The target is Fur-regulated basic protein FbpA, from Bacillales: MTRKGAIYMAELFKRIEQRKAKLIEELLANGVYKTSDERHLYDAPLKVLEDEYKIVINRPNTESPSEWMT

The starting binder is an antibody Fv: VH: QVQLVQSGAEVKKPGASVKVSCKASGYTFTSHYMNWVRQAPGQGLEWMGWIDPKYGTPDYAQKVQGRVTMTADTSTSTAYMDLRSLRSDDTAVYYCARDNFWGDEDGLDVWGQGTTVTVSS VL: DIVMTQTPLSLSVTPGQPASISCKSSQSLLYVDGYTLLYWYLQKPGQPPQLLIYEVSNRFSGVPDRFSGSGSGTDFTLKISRVEAEDVGIYYCMQMLQLPFTFGQGTKVEIK

Here is the predicted structure of the unmutated complex.
Amino acid sequence: MTRKGAIYMAELFKRIEQRKAKLIEELLANGVYKTSDERHLYDAPLKVLEDEYKIVINRPNTESPSEWMT
Amino acid sequence: QVQLVQSGAEVKKPGASVKVSCKASGYTFTSHYMNWVRQAPGQGLEWMGWIDPKYGTPDYAQKVQGRVTMTADTSTSTAYMDLRSLRSDDTAVYYCARDNFWGDEDGLDVWGQGTTVTVSS
Amino acid sequence: DIVMTQTPLSLSVTPGQPASISCKSSQSLLYVDGYTLLYWYLQKPGQPPQLLIYEVSNRFSGVPDRFSGSGSGTDFTLKISRVEAEDVGIYYCMQMLQLPFTFGQGTKVEIK
């Protein structure tokens, strides 16, 4: 792996970790504290967190974020 | 709305240089890498390099290393690609493309309209 | 460099019929967490490329659901369930796992 290749891989890892952190924040804000298979959010892979978020955004709008804006 | 608007077509002789501009609007310019991709007539897409406009740090494809400089002017939200020592096989449409590197829908999500550069004697 | 190979290079399709495009990489595009850095673009006649599919199988916003991507490792497929006139153009796969980023040769899709 070249030096430029190693720098890019570090940036790619950082991108993945930032996406995970954003999803965890959004899941917590929506009352989701564990994955459907009972893992802590911080232990879950990105793909799992994305799948959990899809569940949240497909909920009926009785518990939407709009209620916290009043 | 996110938009990338490139400078107009250029006709150059071999040995000259060309500088293509790509003006970004509708998003925070420093939050996304800018890629440059070219397409020779009737050919496929070739990645030339990218720049992180926040720090001004580019990476170039080996094929153009030494002949290309990519820069970013954050005050005008404009990326530039300067290709020197032009050859006839540099004749192509040159695209800038935004990398949604930090977003959920990553990839080259917004492209400029393209700039035709013709190198002929 | 990672070599991306598309087959076929050209496709003529009757409107409403399916189309399938193969993309093979010279090495695995798997990064971590099951994430694979493979992307599909469409270049319609006279237009710049546009993103269709990111990370193997996810449709970009506004892309019709007749487009689907699949695959893993080194073998990937783009499917169009019912080709429409607006789908004409050249389809490219792209890897973004390592520099330099590389594209397949393109697959030209035409209506017959």

The site is mostly helical. The light chain covers a hydrophobic patch formed by the target's Met9, Leu12, Phe13 and Ile16, the third heavy-chain loop faces the positively charged Arg15 and Arg19, and both chains meet Tyr8. Binder residues carry H: or L: for heavy or light, target residues have no prefix, and numbering is sequential along each chain.

All structures and binding effects here are computed predictions, not laboratory measurements. Each variant is built on, and compared with, the best design so far, called the incumbent.

What does L:Tyr31Phe do? The tyrosine lies against Met9, Leu12, Phe13 and Ile16 and hydrogen-bonds to the backbone of Met9 and Phe13. The variant is predicted to bind more tightly and becomes the incumbent. Phenylalanine keeps the packing without the hydrogen bonds, and L:Val32 now rests on Phe13. A plain ring probably suits this greasy patch better than one carrying a hydroxyl.

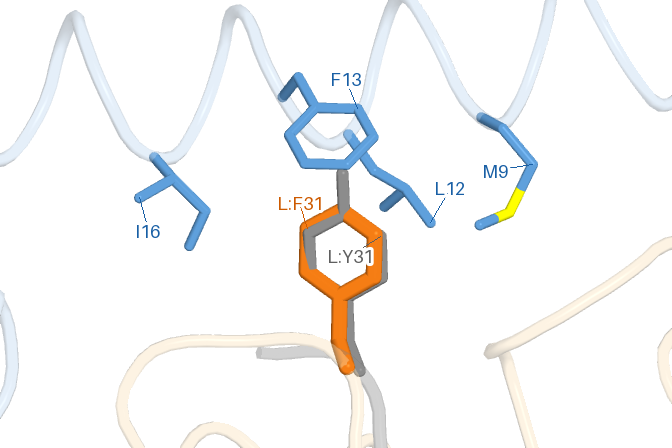
L:Tyr31Phe, with the old side chain gray, the new one orange, and the target's Met9, Leu12, Phe13 and Ile16 blue. Here and below, any dashes link polar atoms that lie close in one sampled model; a bond that most other predictions lack is treated as absent in the text.

How does H:Tyr33Asn/H:Asp59Thr fare? The tyrosine only grazes Glu11, while the aspartate sits against Lys4. The pair ranks higher and is carried forward. H:Asn33 makes no lasting target contact, H:Thr59 stays on Lys4, and L:Leu99 joins it there. A close approach between the negative L:Glu55 and Glu50 also disappears in this model, which may help, though neither replacement can be credited alone.

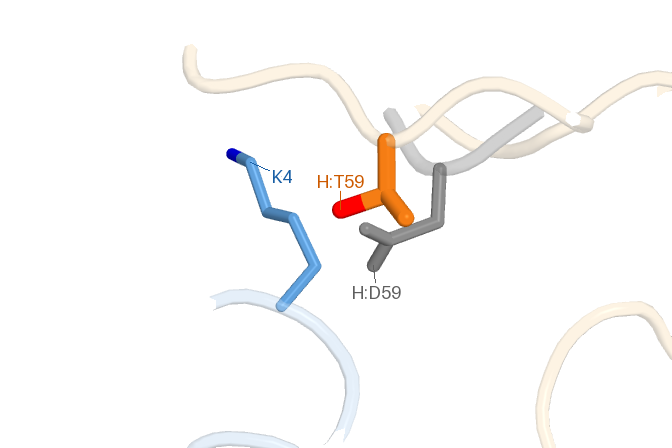
H:Asp59Thr beside the target's Lys4.

What about H:Phe101Lys/H:Asp104Ile? In the incumbent, the phenylalanine touches Tyr8, Glu11, Leu12 and Arg15, and the aspartate forms a salt bridge with Lys22. Together the replacements are predicted to be helpful, and both stay.

The binder shifts: H:Lys101 pairs with Glu11 and lies along Arg15, while H:Ile104 meets Lys22, Leu23 and Tyr53 and makes a backbone hydrogen bond to Arg19. H:Asp99 takes over the Arg15 salt bridge from H:Asp106, and L:Asp33 gains contacts with Leu46 and Lys47. Charge matching and new hydrophobic packing may both contribute.

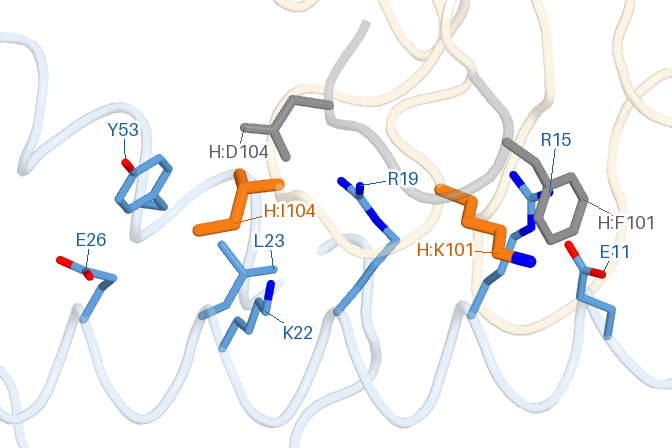
H:Phe101Lys/H:Asp104Ile among Glu11, Arg15, Arg19, Lys22, Leu23 and Tyr53.

What happens with L:Phe31Tyr/L:Tyr54Phe? L:Phe31 covers the hydrophobic patch, and the framework residue L:Tyr54 just brushes Arg19. This variant ranks far lower, and its position on the target cannot be modelled reliably. The restored hydroxyl is a suspect, given the earlier preference for phenylalanine, but the framework change could matter too.

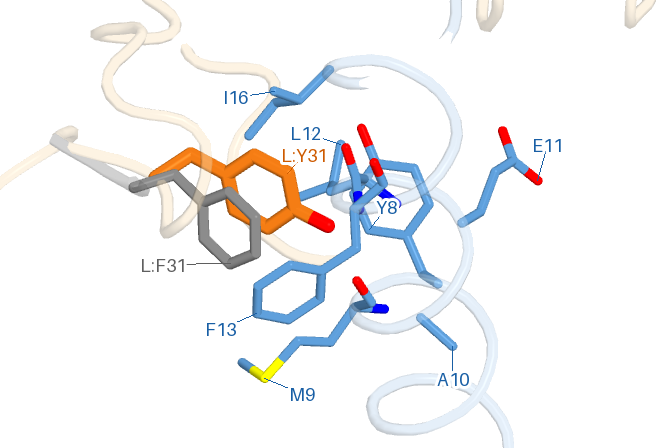
L:Phe31Tyr laid onto the incumbent's pose, near Met9, Leu12, Phe13 and Ile16.

How does the interface respond to H:Asp99Leu/L:Asp33Lys? H:Asp99 pairs with Arg15, while L:Asp33 pairs with Lys20, touches Pro45 and hydrogen-bonds to the backbone of Leu46 and Lys47. Predicted binding is much weaker. In a shifted pose, the leucine hardly reaches Arg15, the lysine finds no steady partner, and H:Gly103 and H:Asp106 lose their bonds to Arg19. Removing two acids that face basic residues is the likely cause.

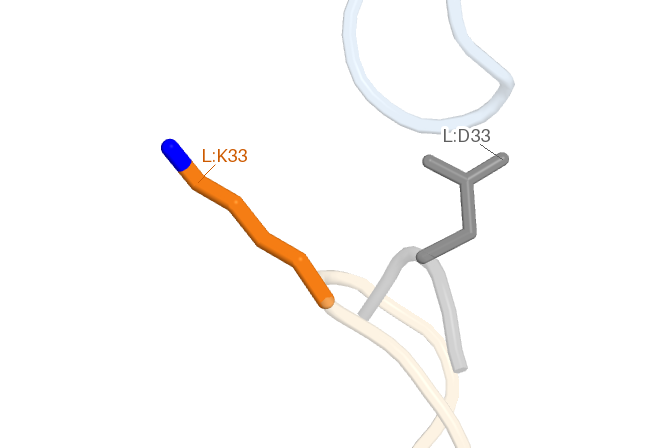
L:Asp33Lys, with the old binder laid onto the new pose and no target residue close enough to draw.

Where does L:Phe31Tyr/L:Asp33Phe land? These positions hold, respectively, the hydrophobic patch and the region around Lys20 and Leu46. The combination is predicted to be very harmful. No dependable bound arrangement emerges, so the explanation rests on chemistry: phenylalanine cannot supply the aspartate's salt bridge, and the hydroxyl at L:31 may add to the cost.

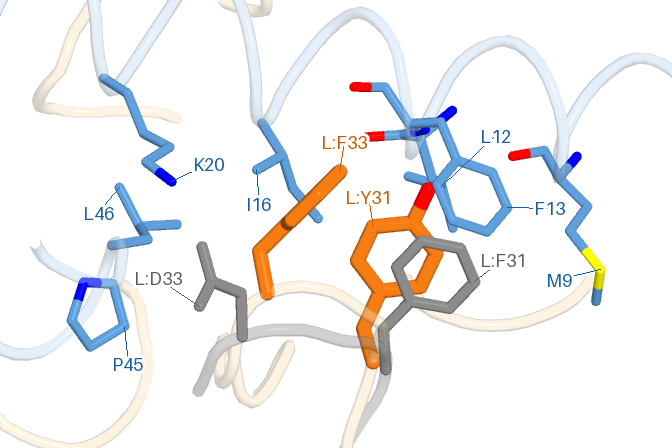
L:Phe31Tyr/L:Asp33Phe laid onto the incumbent's pose, with Phe13, Ile16, Lys20, Pro45 and Leu46.

Does L:Val32Ser make a difference? The valine leans on Phe13 and Ile16. The replacement is predicted to be harmless but brings no clear gain, so the incumbent stands. Serine only skims those two residues, while L:Asp33 picks up a contact with Ile16, which perhaps compensates.

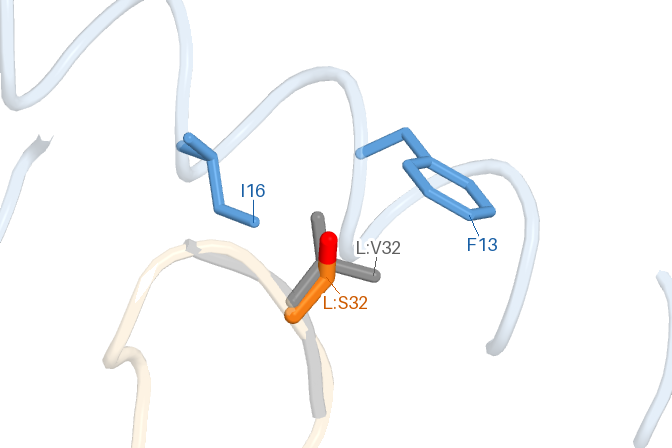
L:Val32Ser next to Phe13 and Ile16.

What comes of H:Asp99Glu/L:Tyr35Phe? The aspartate pairs with Arg15, and the tyrosine nestles among Arg15, Ile16, Arg19 and Leu46. The variant is predicted to bind far more weakly. Glutamate keeps the salt bridge, but phenylalanine retains only Ile16 and Leu46, and backbone hydrogen bonds from H:Gly103 to Arg19 and L:Asp33 to Lys47 vanish. The acid's length, the ring's hydroxyl or both may help position the neighboring loops.

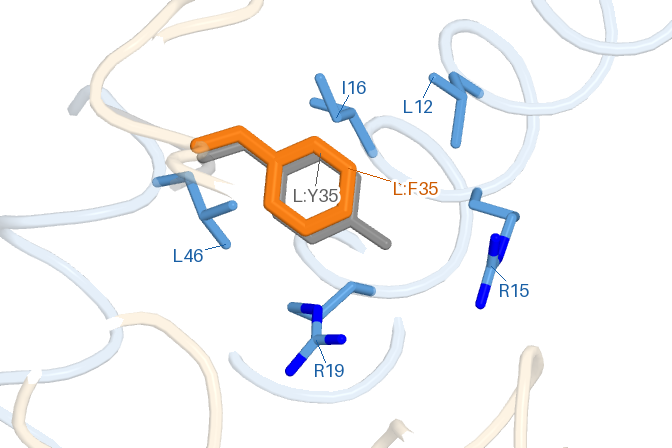
L:Tyr35Phe with Leu12, Arg15, Ile16, Arg19 and Leu46.

How do the tryptophans of L:Phe31Trp/L:Leu97Trp compare? L:Phe31 sits on the hydrophobic patch, and L:Leu97 has only glancing contact with Tyr8 and Leu12. The pair ranks lower. L:Trp31 touches the same residues as before and L:Trp97 reaches Met9, but L:Leu99 leaves Lys4. The added bulk may disturb the fit, though it is unclear which ring is responsible.

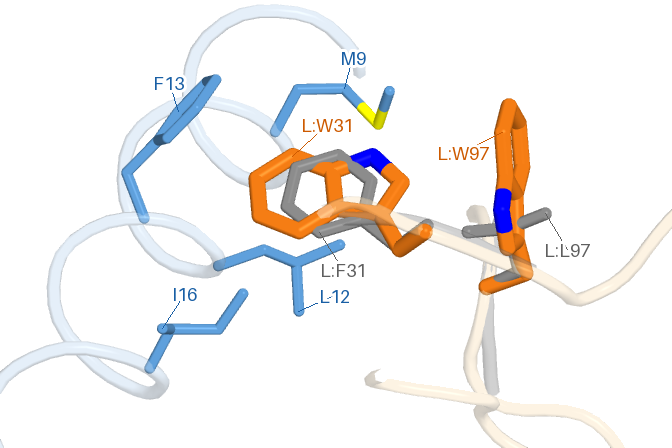
L:Phe31Trp/L:Leu97Trp against Met9, Leu12, Phe13 and Ile16.

What is the effect of L:Gly34Pro? The glycine makes only faint contact with Lys47. Weaker binding is predicted. Proline settles against Lys47, L:Tyr35 gains a hydrogen bond to Glu50 and H:Ile104 reaches Glu26, but L:Val32 comes off Phe13 and Ile16, and H:Gly103 loses its bond to Arg19. Proline restricts the backbone, so it may reshape the loop at a cost the new contacts do not repay.

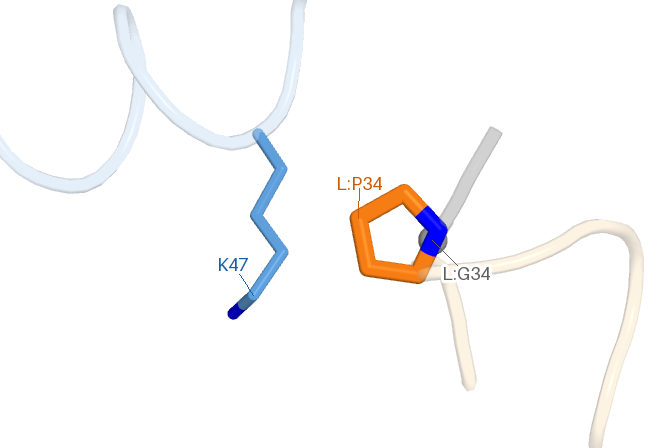
L:Gly34Pro beside Lys47.

Does L:Ser57Thr change the ranking? The serine hydrogen-bonds to Lys54. The variant ranks about level with the incumbent and is not adopted. Threonine makes the same bond, presumably because it also offers a hydroxyl, and the loss of L:Val32's contact with Ile16 has little apparent effect.

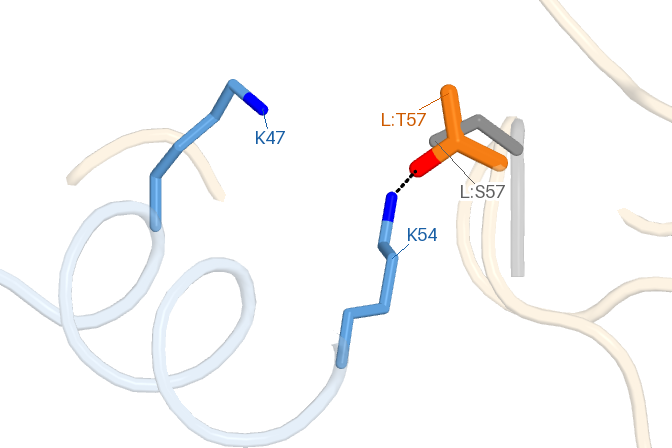
L:Ser57Thr near Lys47 and Lys54.

What follows from L:Ser57Tyr/L:Leu99Asp? The serine bonds to Lys54, and the leucine lies against Lys4 and Tyr8. This pair ranks far lower, with no trustworthy pose to inspect. Placing a charge against the Tyr8 ring could be costly, and tyrosine may be too large for the serine's place, but the two effects cannot be separated.

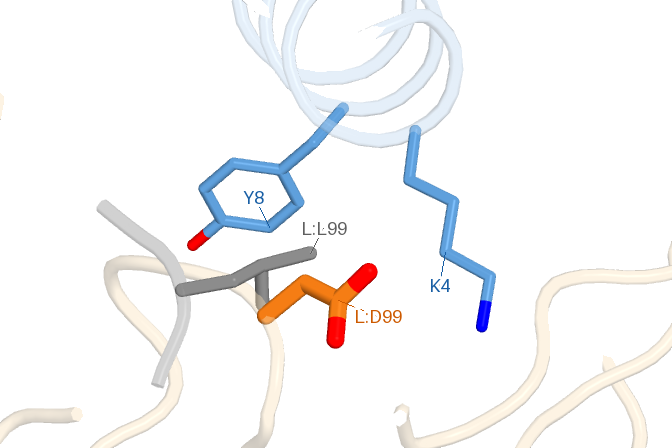
L:Leu99Asp with Lys4 and Tyr8.

How is L:Phe101Tyr received? This phenylalanine rests against Tyr8. The replacement is predicted to be very harmful, and the complex can no longer be placed with confidence. Because one hydroxyl is the only change, a reasonable inference is that the space around Tyr8 lacks either room or a hydrogen-bonding partner for it.

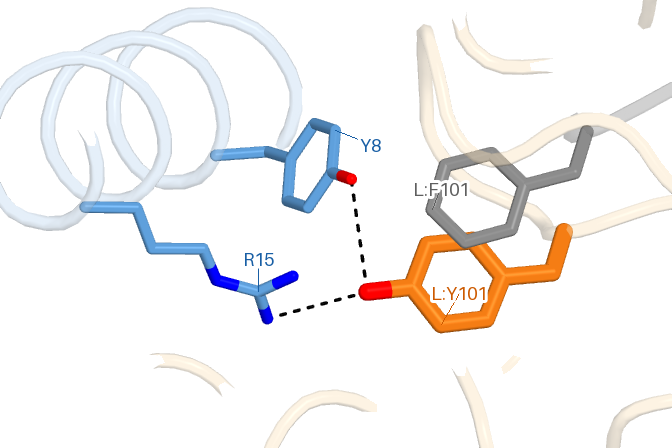
L:Phe101Tyr near Tyr8 and Arg15.

What does H:Trp102Tyr/L:Met96Glu bring? The tryptophan spans Lys14, Arg15 and Gln18 with a backbone hydrogen bond to Lys22, and the methionine's backbone bonds to Tyr8. The variant is predicted to bind more weakly.

Tyrosine keeps the packing and bonds to Glu11, while glutamate keeps the Tyr8 bond and adds a salt bridge with Arg15. However, the Lys22 bond goes, as does the one between L:Asp33 and Lys47. The contacts do not clearly explain the result, though stripping water from new polar groups may cost more than pairing them returns.

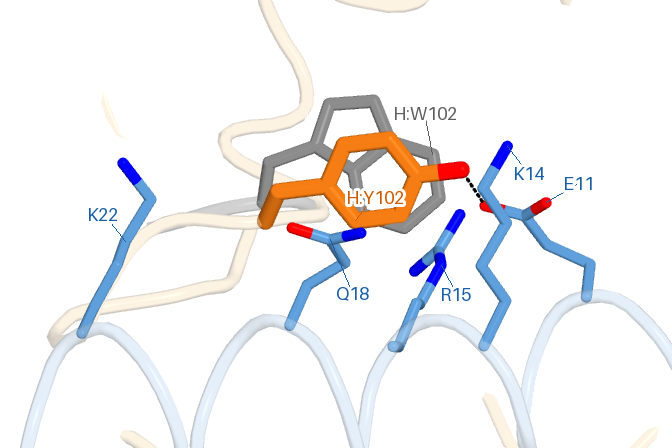
H:Trp102Tyr among Glu11, Lys14, Arg15, Gln18 and Lys22.

How does H:Thr59Asn/H:Asp106Arg turn out? The threonine touches Lys4, and the aspartate forms a salt bridge with Arg19. The variant ranks far lower and yields no reliable model of the complex. Repulsion between the new arginine and Arg19 is a plausible cause, although the asparagine may contribute.

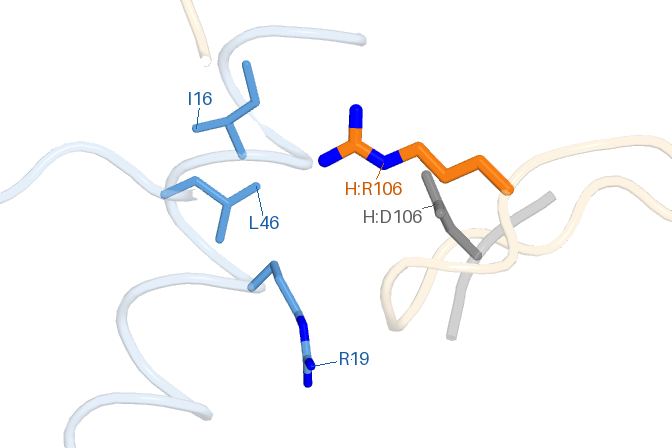
H:Asp106Arg with Ile16, Arg19 and Leu46.

The best design overall carries L:Tyr31Phe/H:Tyr33Asn/H:Asp59Thr/H:Phe101Lys/H:Asp104Ile and ranks far higher than the start. Its sequence is: VH: QVQLVQSGAEVKKPGASVKVSCKASGYTFTSHNMNWVRQAPGQGLEWMGWIDPKYGTPTYAQKVQGRVTMTADTSTSTAYMDLRSLRSDDTAVYYCARDNKWGIEDGLDVWGQGTTVTVSS VL: DIVMTQTPLSLSVTPGQPASISCKSSQSLLFVDGYTLLYWYLQKPGQPPQLLIYEVSNRFSGVPDRFSGSGSGTDFTLKISRVEAEDVGIYYCMQMLQLPFTFGQGTKVEIK

Its interface is predicted with moderate confidence. The model also places the target's Trp68 against the light-chain framework, a contact that no replacement directly tests.

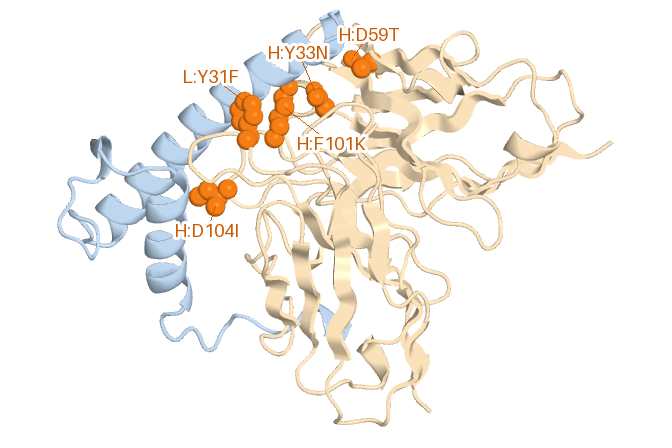
The whole final complex, with the target pale blue, the binder pale orange and side chains that differ from the start as orange spheres.

On the hydrophobic side of this target, the predictions favor plain nonpolar side chains: phenylalanine at L:31 on the patch from Met9 to Ile16, and phenylalanine at L:101 against Tyr8, alongside L:Leu99 and H:Trp50. Tyrosine is disfavored at both phenylalanine positions.

Around the charged residues, they favor complementary partners: aspartates at H:99, H:106 and L:33 facing Arg15, Arg19 and Lys20, and lysine at H:101 facing Glu11, together with isoleucine at H:104 near Leu23 and Tyr53. They also favor keeping L:Tyr35 and H:Trp102. These preferences come from paired replacements, so each is individually less certain.

Serine is tolerated at L:32 and threonine at L:57. The changes the predictions discourage are removing or reversing those acids, putting proline at L:34, enlarging L:31 and L:97 together, and crowding Tyr8 with polar groups.